# Substitutions in a minibinder against an Xaa-Pro dipeptidyl-peptidase-like protein

The target is an Xaa-Pro dipeptidyl-peptidase-like domain-containing protein from Gammaproteobacteria.

Target sequence: MTFPFAKEQALLIPGPCGHLEVMIHAADDGGVFAARQAVAIICHPHPLHGGTMDNKVVTTLMRVYRDLGVHAVRFNFRGVGKSEGDFDNAIGEQEDLLAVVAWVNQQFPSAPLLLAGFSFGSSVAAQISYQVPKLQHLTLIAPPVERYPYARDGRFGCPVCVVQGDVDERVIAEGVYQWVGALQGMVELVRYPQAGHFFHGYLTALKVDLSMVIERQWVSIV

Starting binder sequence: GLEVKMEPSDDPEMRVSVREEPDGTLKASVRSPARHRVLSIDDDLAALERFLRSSGVRGVSASR

Predicted complex (target, then binder):
Amino acid sequence: MTFPFAKEQALLIPGPCGHLEVMIHAADDGGVFAARQAVAIICHPHPLHGGTMDNKVVTTLMRVYRDLGVHAVRFNFRGVGKSEGDFDNAIGEQEDLLAVVAWVNQQFPSAPLLLAGFSFGSSVAAQISYQVPKLQHLTLIAPPVERYPYARDGRFGCPVCVVQGDVDERVIAEGVYQWVGALQGMVELVRYPQAGHFFHGYLTALKVDLSMVIERQWVSIV
Amino acid sequence: GLEVKMEPSDDPEMRVSVREEPDGTLKASVRSPARHRVLSIDDDLAALERFLRSSGVRGVSASR
């Protein structure tokens, strides 16, 4: 099936509080998963901490998926950029993600889905993962597990990759490690001993390591 | 129980551990100064081997 958008295309789609701003990126035809015709959706960090779909961790995630051969969708939560509505403390933002999932399902009815989120966005992705029946993989970067709920009954419904910097100035890393250690199912944790919350100086390593983990974890499911 | 064979590492700072939990869950870690990778998975020896190999561990063979 031919990709029906430009290689990179901005759109406004219907959302729960009006329109949501979306950016869709065509998968690389040479990527290892190109034949799967999958779509990944990426959730940005908290608006008060510079959170938009243009955050560098978010765009690094986009490049990971694109280069693996997965179409990538970034979007702005309500009240960010051109997205309408107001910040709703991770409640309404879950409805925003559901609207993006619904739109992707309309555009790509047979696509397997992947979800990812950074910081605040990882909490939204994690909560919604249980409502996405085609979900194949979940990536959670710097998850503030002490502030938001994450796993139901200690397990997600798909393989999970968690990434955390040891010297994160906004998330207590030891709390993340204890939380990940209690998870069941297929879970991989990547720690960077000298990385802070925004992974400055580590974005190249992040791209390489996430690509390898996703390639290995998703092949295991197939 | 679980037996995991692997070649000695060329990297003296790399540390590898593998264990099995009472409920059959497999746990593995590969640690180096740059990064620490940790796997948890329900009883799947092939996935355990793939994790170790992708983390730079050579000569990996897992069996019961």

All structures and binding outcomes described here are predicted by computation, and none has been measured.

## F51L

Swapping in F51L is predicted to leave a much weaker binder than the starting design, which remains the running best. Phe51, in the binder's helix, rests against target Glu188 and Arg216. With leucine there, the binder cannot be placed reliably on the target, suggesting that the broad aromatic face matters.

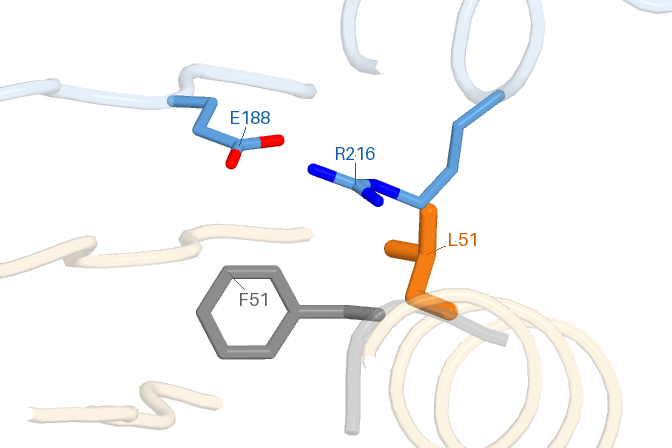
F51L beside target Glu188 and Arg216, with the old side chain in gray, the new one in orange and target residues in blue. Dashes in these pictures mark polar contacts in a single prediction; the text goes by what most predictions agree on, which may be fewer bonds.

## F51I

For the F51I variant, predicted affinity declines sharply. Isoleucine, like leucine, yields no dependable model of the complex. Both are hydrophobic but smaller than phenylalanine, so this helix position probably needs the ring's size or flat shape.

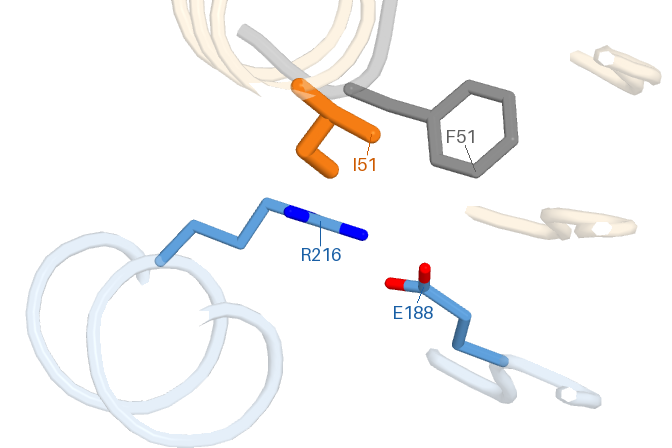
F51I with target Glu188 and Arg216.

## P33W

Computational scoring places P33W below the running best. Pro33, in a binder loop, only grazes target Pro193, and the much larger tryptophan does no more. The contacts do not explain the decline, though proline may help by restricting the loop's shape.

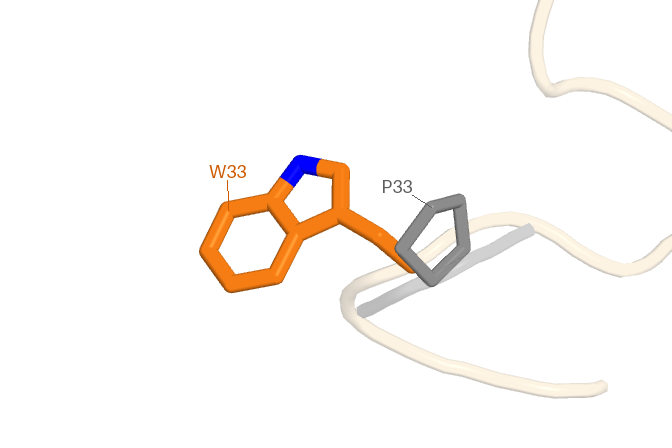
P33W, with no target residue near enough to be drawn.

## S40Y

Swapping in S40Y is expected to leave an about equally good binder, and Ser40 stays. Either residue, in the binder's fourth strand, forms a backbone hydrogen bond with target Val187. Tyrosine adds packing against target Val180 and Gly181, while binder Lys27 loses its hydrogen bond to the Gly181 backbone. These changes may offset each other, or both may matter little.

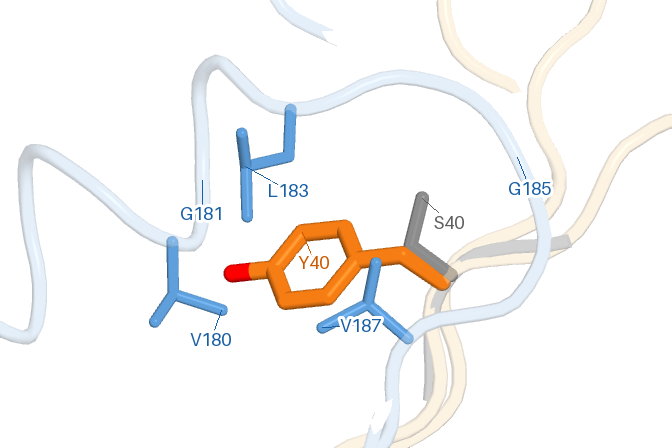
S40Y with target Val180, Gly181, Leu183, Gly185 and Val187.

## D23L

For the D23L variant, computed affinity holds roughly steady, and the substitution is not kept. Binder Asp23 lies in a loop that just brushes target Gln184, and leucine finds no lasting contact. Binder Arg50 and Phe51 also stop packing against target Arg216, at no evident cost, so that contact alone is unlikely to explain the need for Phe51.

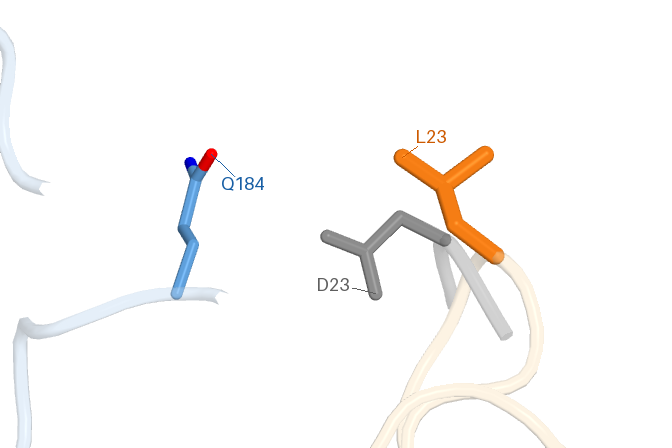
D23L with target Gln184.

## R35L and F51N

Modelling places R35L with F51N far below the running best. Arg35, in the binder's fourth strand, lies against target Tyr192 and Asp209 and forms a salt bridge with the latter. The variant removes both this charge and the Phe51 ring, and has no well-defined bound arrangement. Since replacing Phe51 alone is already damaging, the effect of R35L cannot be separated.

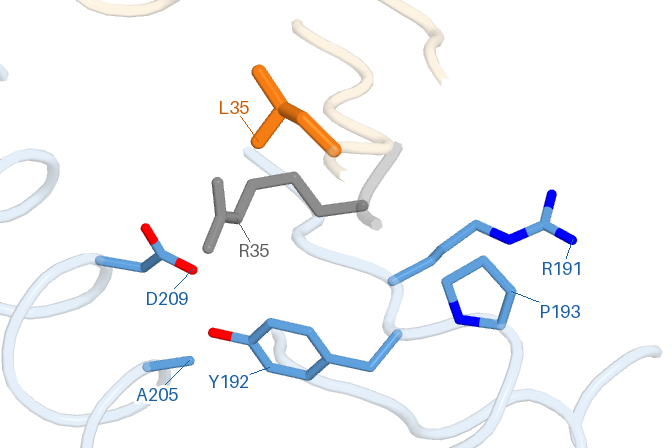
R35L, overlaid on the earlier design's pose, with target Arg191, Tyr192, Pro193, Ala205 and Asp209.

## V38K

Swapping in V38K is predicted to weaken binding greatly. Binder Val38 pairs its backbone with target Leu189, strand to strand, and also packs against that residue. The lysine variant cannot be positioned with confidence. A flexible, charged side chain is plausibly a poor replacement for a strand-favoring valine beside a hydrophobic partner.

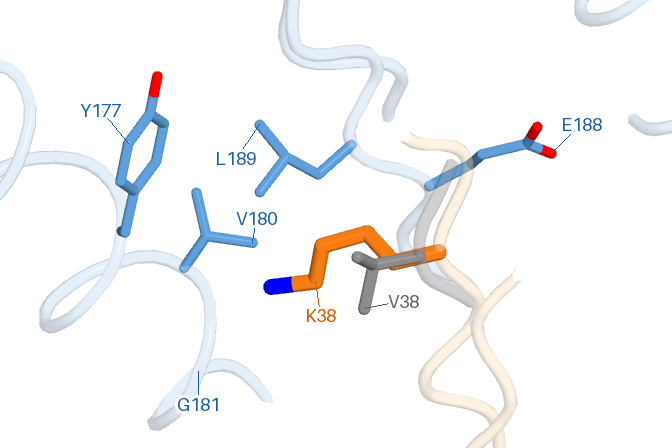
V38K, overlaid on the earlier design's pose, with target Tyr177, Val180, Gly181, Glu188 and Leu189.

## P33L

For the P33L variant, modelled affinity declines. Leucine keeps only the glancing contact that proline makes with target Pro193. With two different replacements falling short and neither altering that contact, an effect on the binder's loop conformation is a reasonable inference.

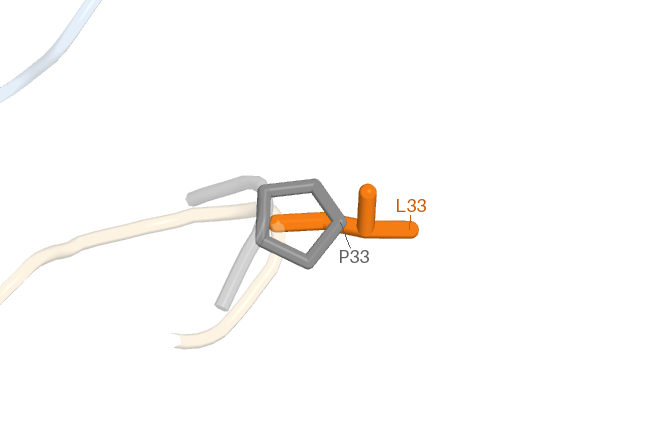
P33L, with no target residue within drawing distance.

## K27T

The prediction for K27T places it far below the running best. Lys27 reaches from the binder's third strand to donate a hydrogen bond to the backbone of target Gly181, whereas threonine gives no reliable complex. Threonine is probably too short to span that gap. However, S40Y loses the same bond without a net penalty, so the bond may be only part of the explanation.

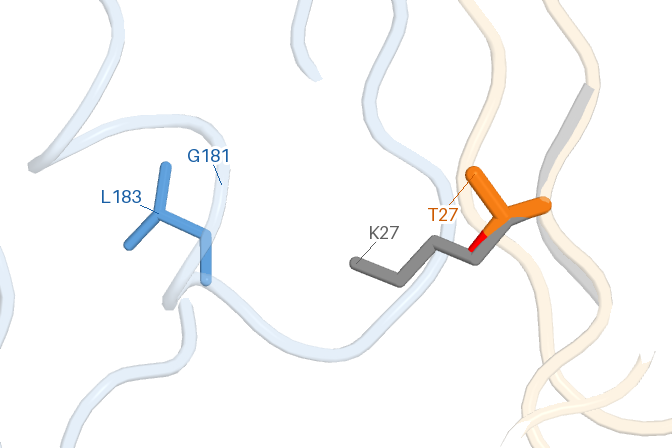
K27T, overlaid on the earlier design's pose, with target Gly181 and Leu183.

## H36E and R50Q

Swapping in H36E and R50Q is predicted to give a stronger binder, which becomes the running best. In the fourth strand, Glu36 retains histidine's backbone pairing and packing with target Arg191, and a salt bridge replaces the additional hydrogen bond to that residue. In the helix, Gln50 leans on target Arg216 as arginine does, although binder Ser54 loses its hydrogen bond to Arg216. Both substitutions make the binder's charge more compatible with target arginines, and this variant alone cannot apportion the gain.

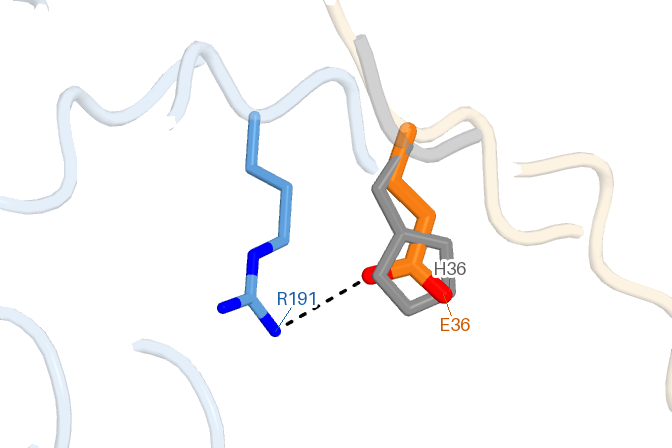
H36E with target Arg191.

## Q50R

For the Q50R variant, predicted affinity is about unchanged, and the running best keeps Gln50. The restored arginine still packs against target Arg216, and binder Ser54 regains its hydrogen bond there. Because this variant differs from the start only by H36E, it assigns the preceding gain mainly to Glu36, probably through the salt bridge with target Arg191.

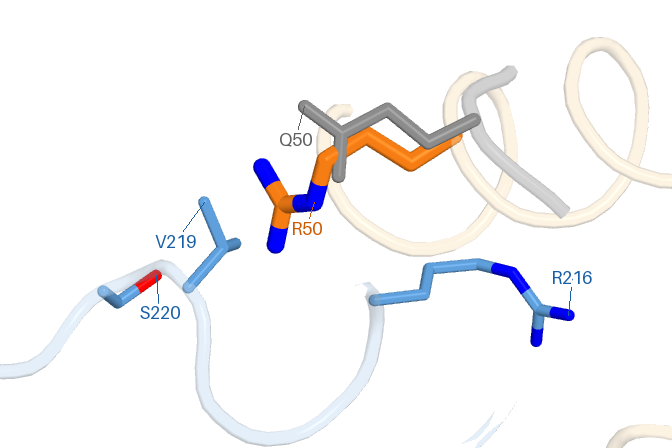
Q50R with target Arg216, Val219 and Ser220.

## R37H and V38L

Computational scoring puts R37H with V38L far below the running best. Binder Arg37 forms a salt bridge with target Glu188 while sitting near the like charge of target Arg216, and neighboring Val38 pairs with target Leu189. Changing both leaves the binder's placement uncertain. Loss of the salt bridge or a poorer fit of leucine in the paired strand could be responsible, but neither is isolated.

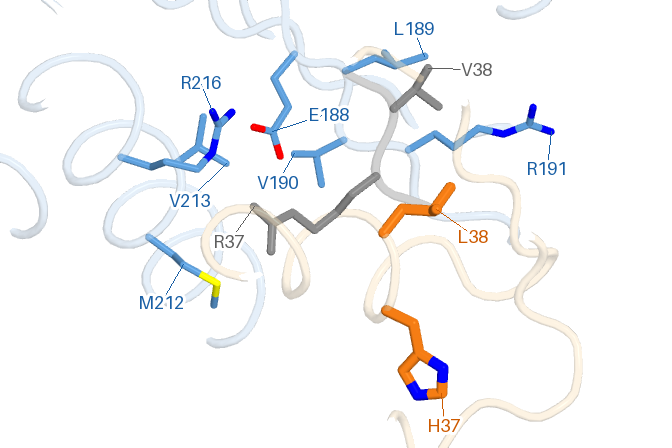
R37H and V38L, overlaid on the earlier design's pose, with target Glu188 through Arg191, Met212, Val213 and Arg216.

## R37E

Swapping in R37E is expected to leave a far weaker binder. Glutamate forms a salt bridge with target Arg216, but gives up the one with Glu188 and lies close to the negative charge of target Asp209. Binder Leu39 gains packing against Glu188 and Ser54 bonds to Arg216, without rescuing the variant. Reversing the charge appears to exchange one repulsion for a costlier one on this mixed-charge surface.

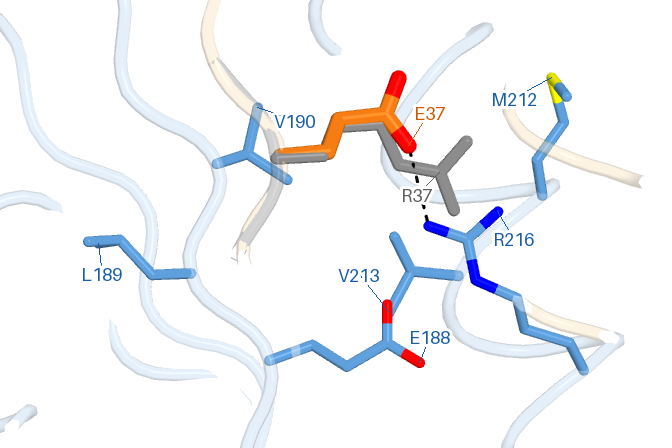
R37E with target Glu188, Leu189, Val190, Met212, Val213 and Arg216.

## A34H and L39E

For the variant combining A34H and L39E, computed affinity declines steeply. Binder Ala34, in a loop, only skims target Arg191, Tyr192 and Pro193, and Leu39, in the fourth strand, has similarly faint contact with target Val187 and Arg216. The variant gives no trustworthy bound structure, which such slight contacts do not explain. Crowding by histidine or disruption of the binder's own packing by glutamate are both possible.

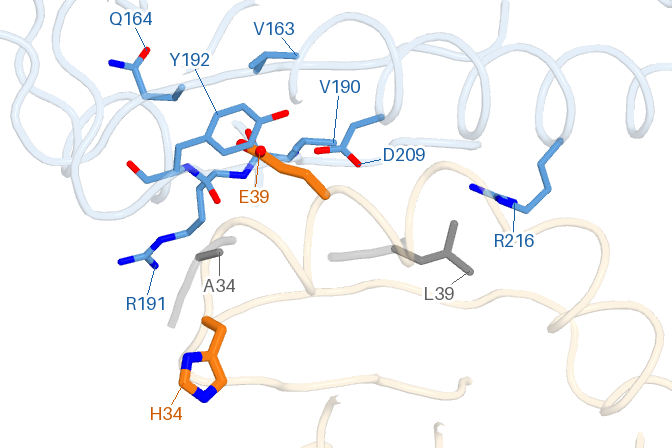
A34H and L39E, overlaid on the earlier design's pose, with target Val163, Gln164, Val190, Arg191, Tyr192, Asp209 and Arg216.

## I41V

Modelling places I41V above the running best, and it is carried forward with H36E and R50Q. Valine, in the fourth strand, sits against target loop residue Met186 just as isoleucine does. The hydrogen bond from binder Ser54 to target Arg216 returns, but it also returns with Q50R without benefit. The contacts therefore leave the gain unexplained, although the smaller side chain may fit more comfortably.

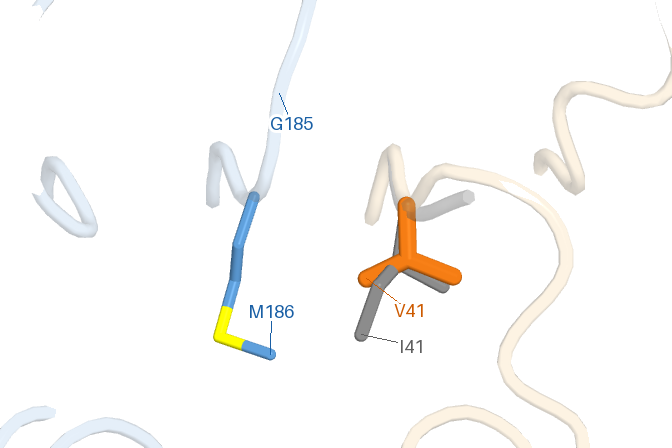
I41V with target Gly185 and Met186.

## K27L

Swapping in K27L is predicted to leave a weaker binder, so Lys27 stays. The leucine side chain cannot hydrogen bond to target Gly181 and makes no persistent target contact. New packing between binder Arg35 and target Val190 does not compensate. Together with K27T, this suggests that lysine's reach or charged tip is useful in the third strand.

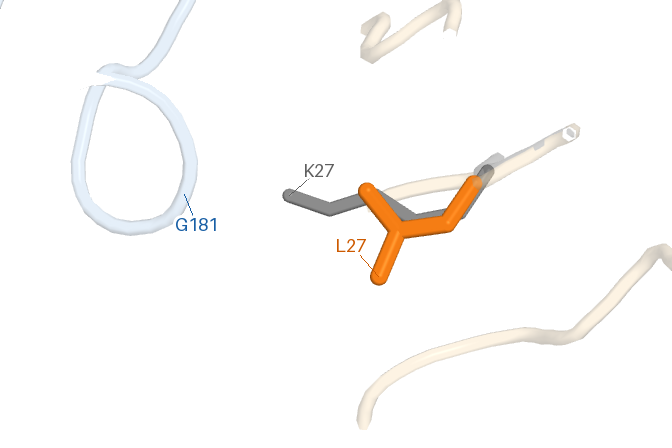
K27L with target Gly181.

## R37F

For the R37F variant, predicted affinity improves, making it the running best. Phenylalanine gives up the salt bridge with target Glu188 and settles against Val190 on the target's strand and Asp209, Met212 and Val213 on its helix. An uncharged ring probably suits this largely hydrophobic patch, while also removing the repulsion from target Arg216.

Nearby, binder Leu39 gains packing against Glu188, and binder Ser55 forms a hydrogen bond to Arg216. Binder Arg35 and Glu36 lose their packing against Asp209 and Arg191, respectively, but keep their salt bridges.

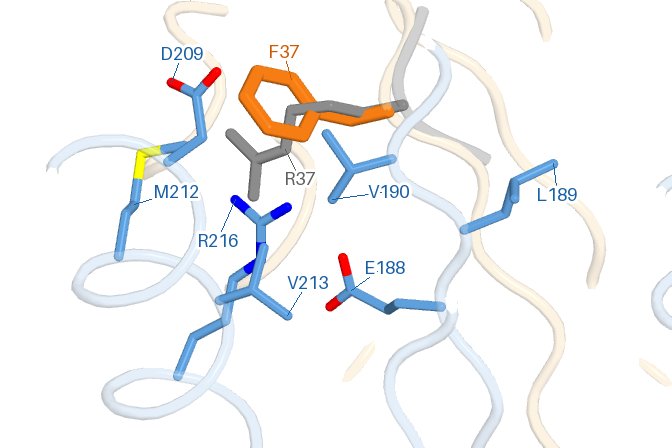
R37F with target Glu188, Leu189, Val190, Asp209, Met212, Val213 and Arg216.

## F37K

The prediction for F37K places it below the running best, and Phe37 is retained. Lysine packs against target Asp209 and forms a salt bridge with it, but loses contact with Val190, Met212 and Val213. Binder Arg35 and Glu36 recover their packing, while the new Leu39 and Ser55 contacts disappear. Covering the hydrophobic patch appears to be worth more here than a charge pair.

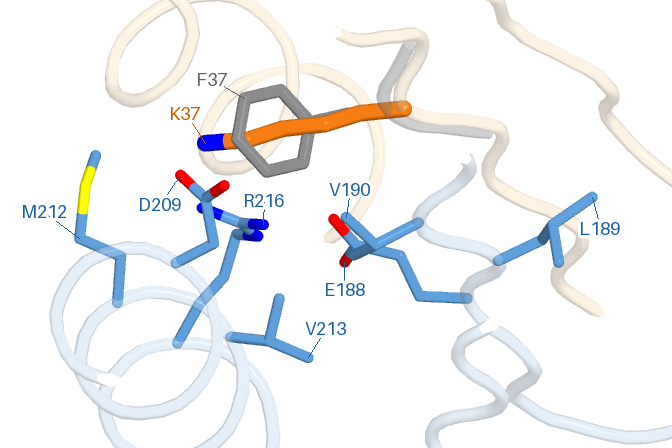
F37K with target Glu188, Leu189, Val190, Asp209, Met212, Val213 and Arg216.

## The resulting design

The best design in the series carries H36E, R37F, I41V and R50Q. It ranks far above the start in predicted binding, and its interface is modelled with confidence.

Final binder sequence: GLEVKMEPSDDPEMRVSVREEPDGTLKASVRSPAREFVLSVDDDLAALEQFLRSSGVRGVSASR

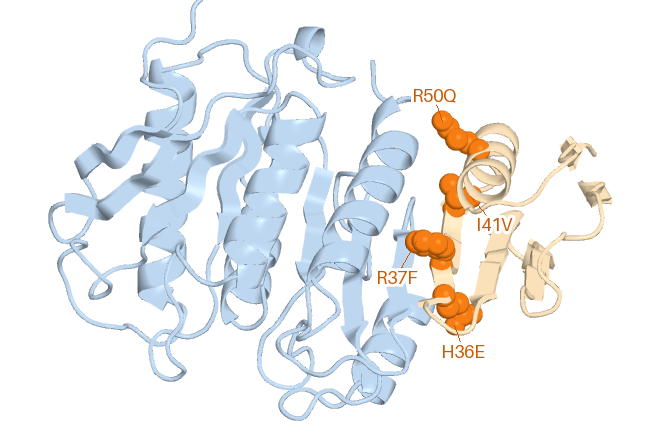
The whole final complex, with the target in pale blue, the binder in pale orange and side chains that differ from the start as orange spheres.

## What the predictions favor

The predictions favor a binder strand that pairs with the target's strand, joining the backbones of binder positions 36, 38 and 40 to target Arg191, Leu189 and Val187. Along the binder strand, they prefer glutamate at 36 opposite Arg191, phenylalanine at 37 over Val190, Met212 and Val213, and compact valines at 38 and 41 against Leu189 and Met186. Salt bridges from binder Arg35 to target Asp209 and from binder Asp42 to target Arg155 flank this stretch, though neither is tested alone.

Elsewhere on the binder, the models favor the Phe51 ring against target Glu188 and Arg216, Lys27 reaching target Gly181, and proline at loop position 33. Binder Ser54 and Ser55 supply hydrogen bonds to Arg216, and position 50 accepts glutamine or arginine.

The predictions argue against charged residues at binder position 37, especially glutamate, as well as lysine at 38, smaller aliphatic residues at 51 and shorter side chains at 27. The larger, more hydrophobic side chains tried at 23, 33 and 40 bring no predicted gain, so added nonpolar surface is best placed where the target offers a matching patch, as it does opposite position 37.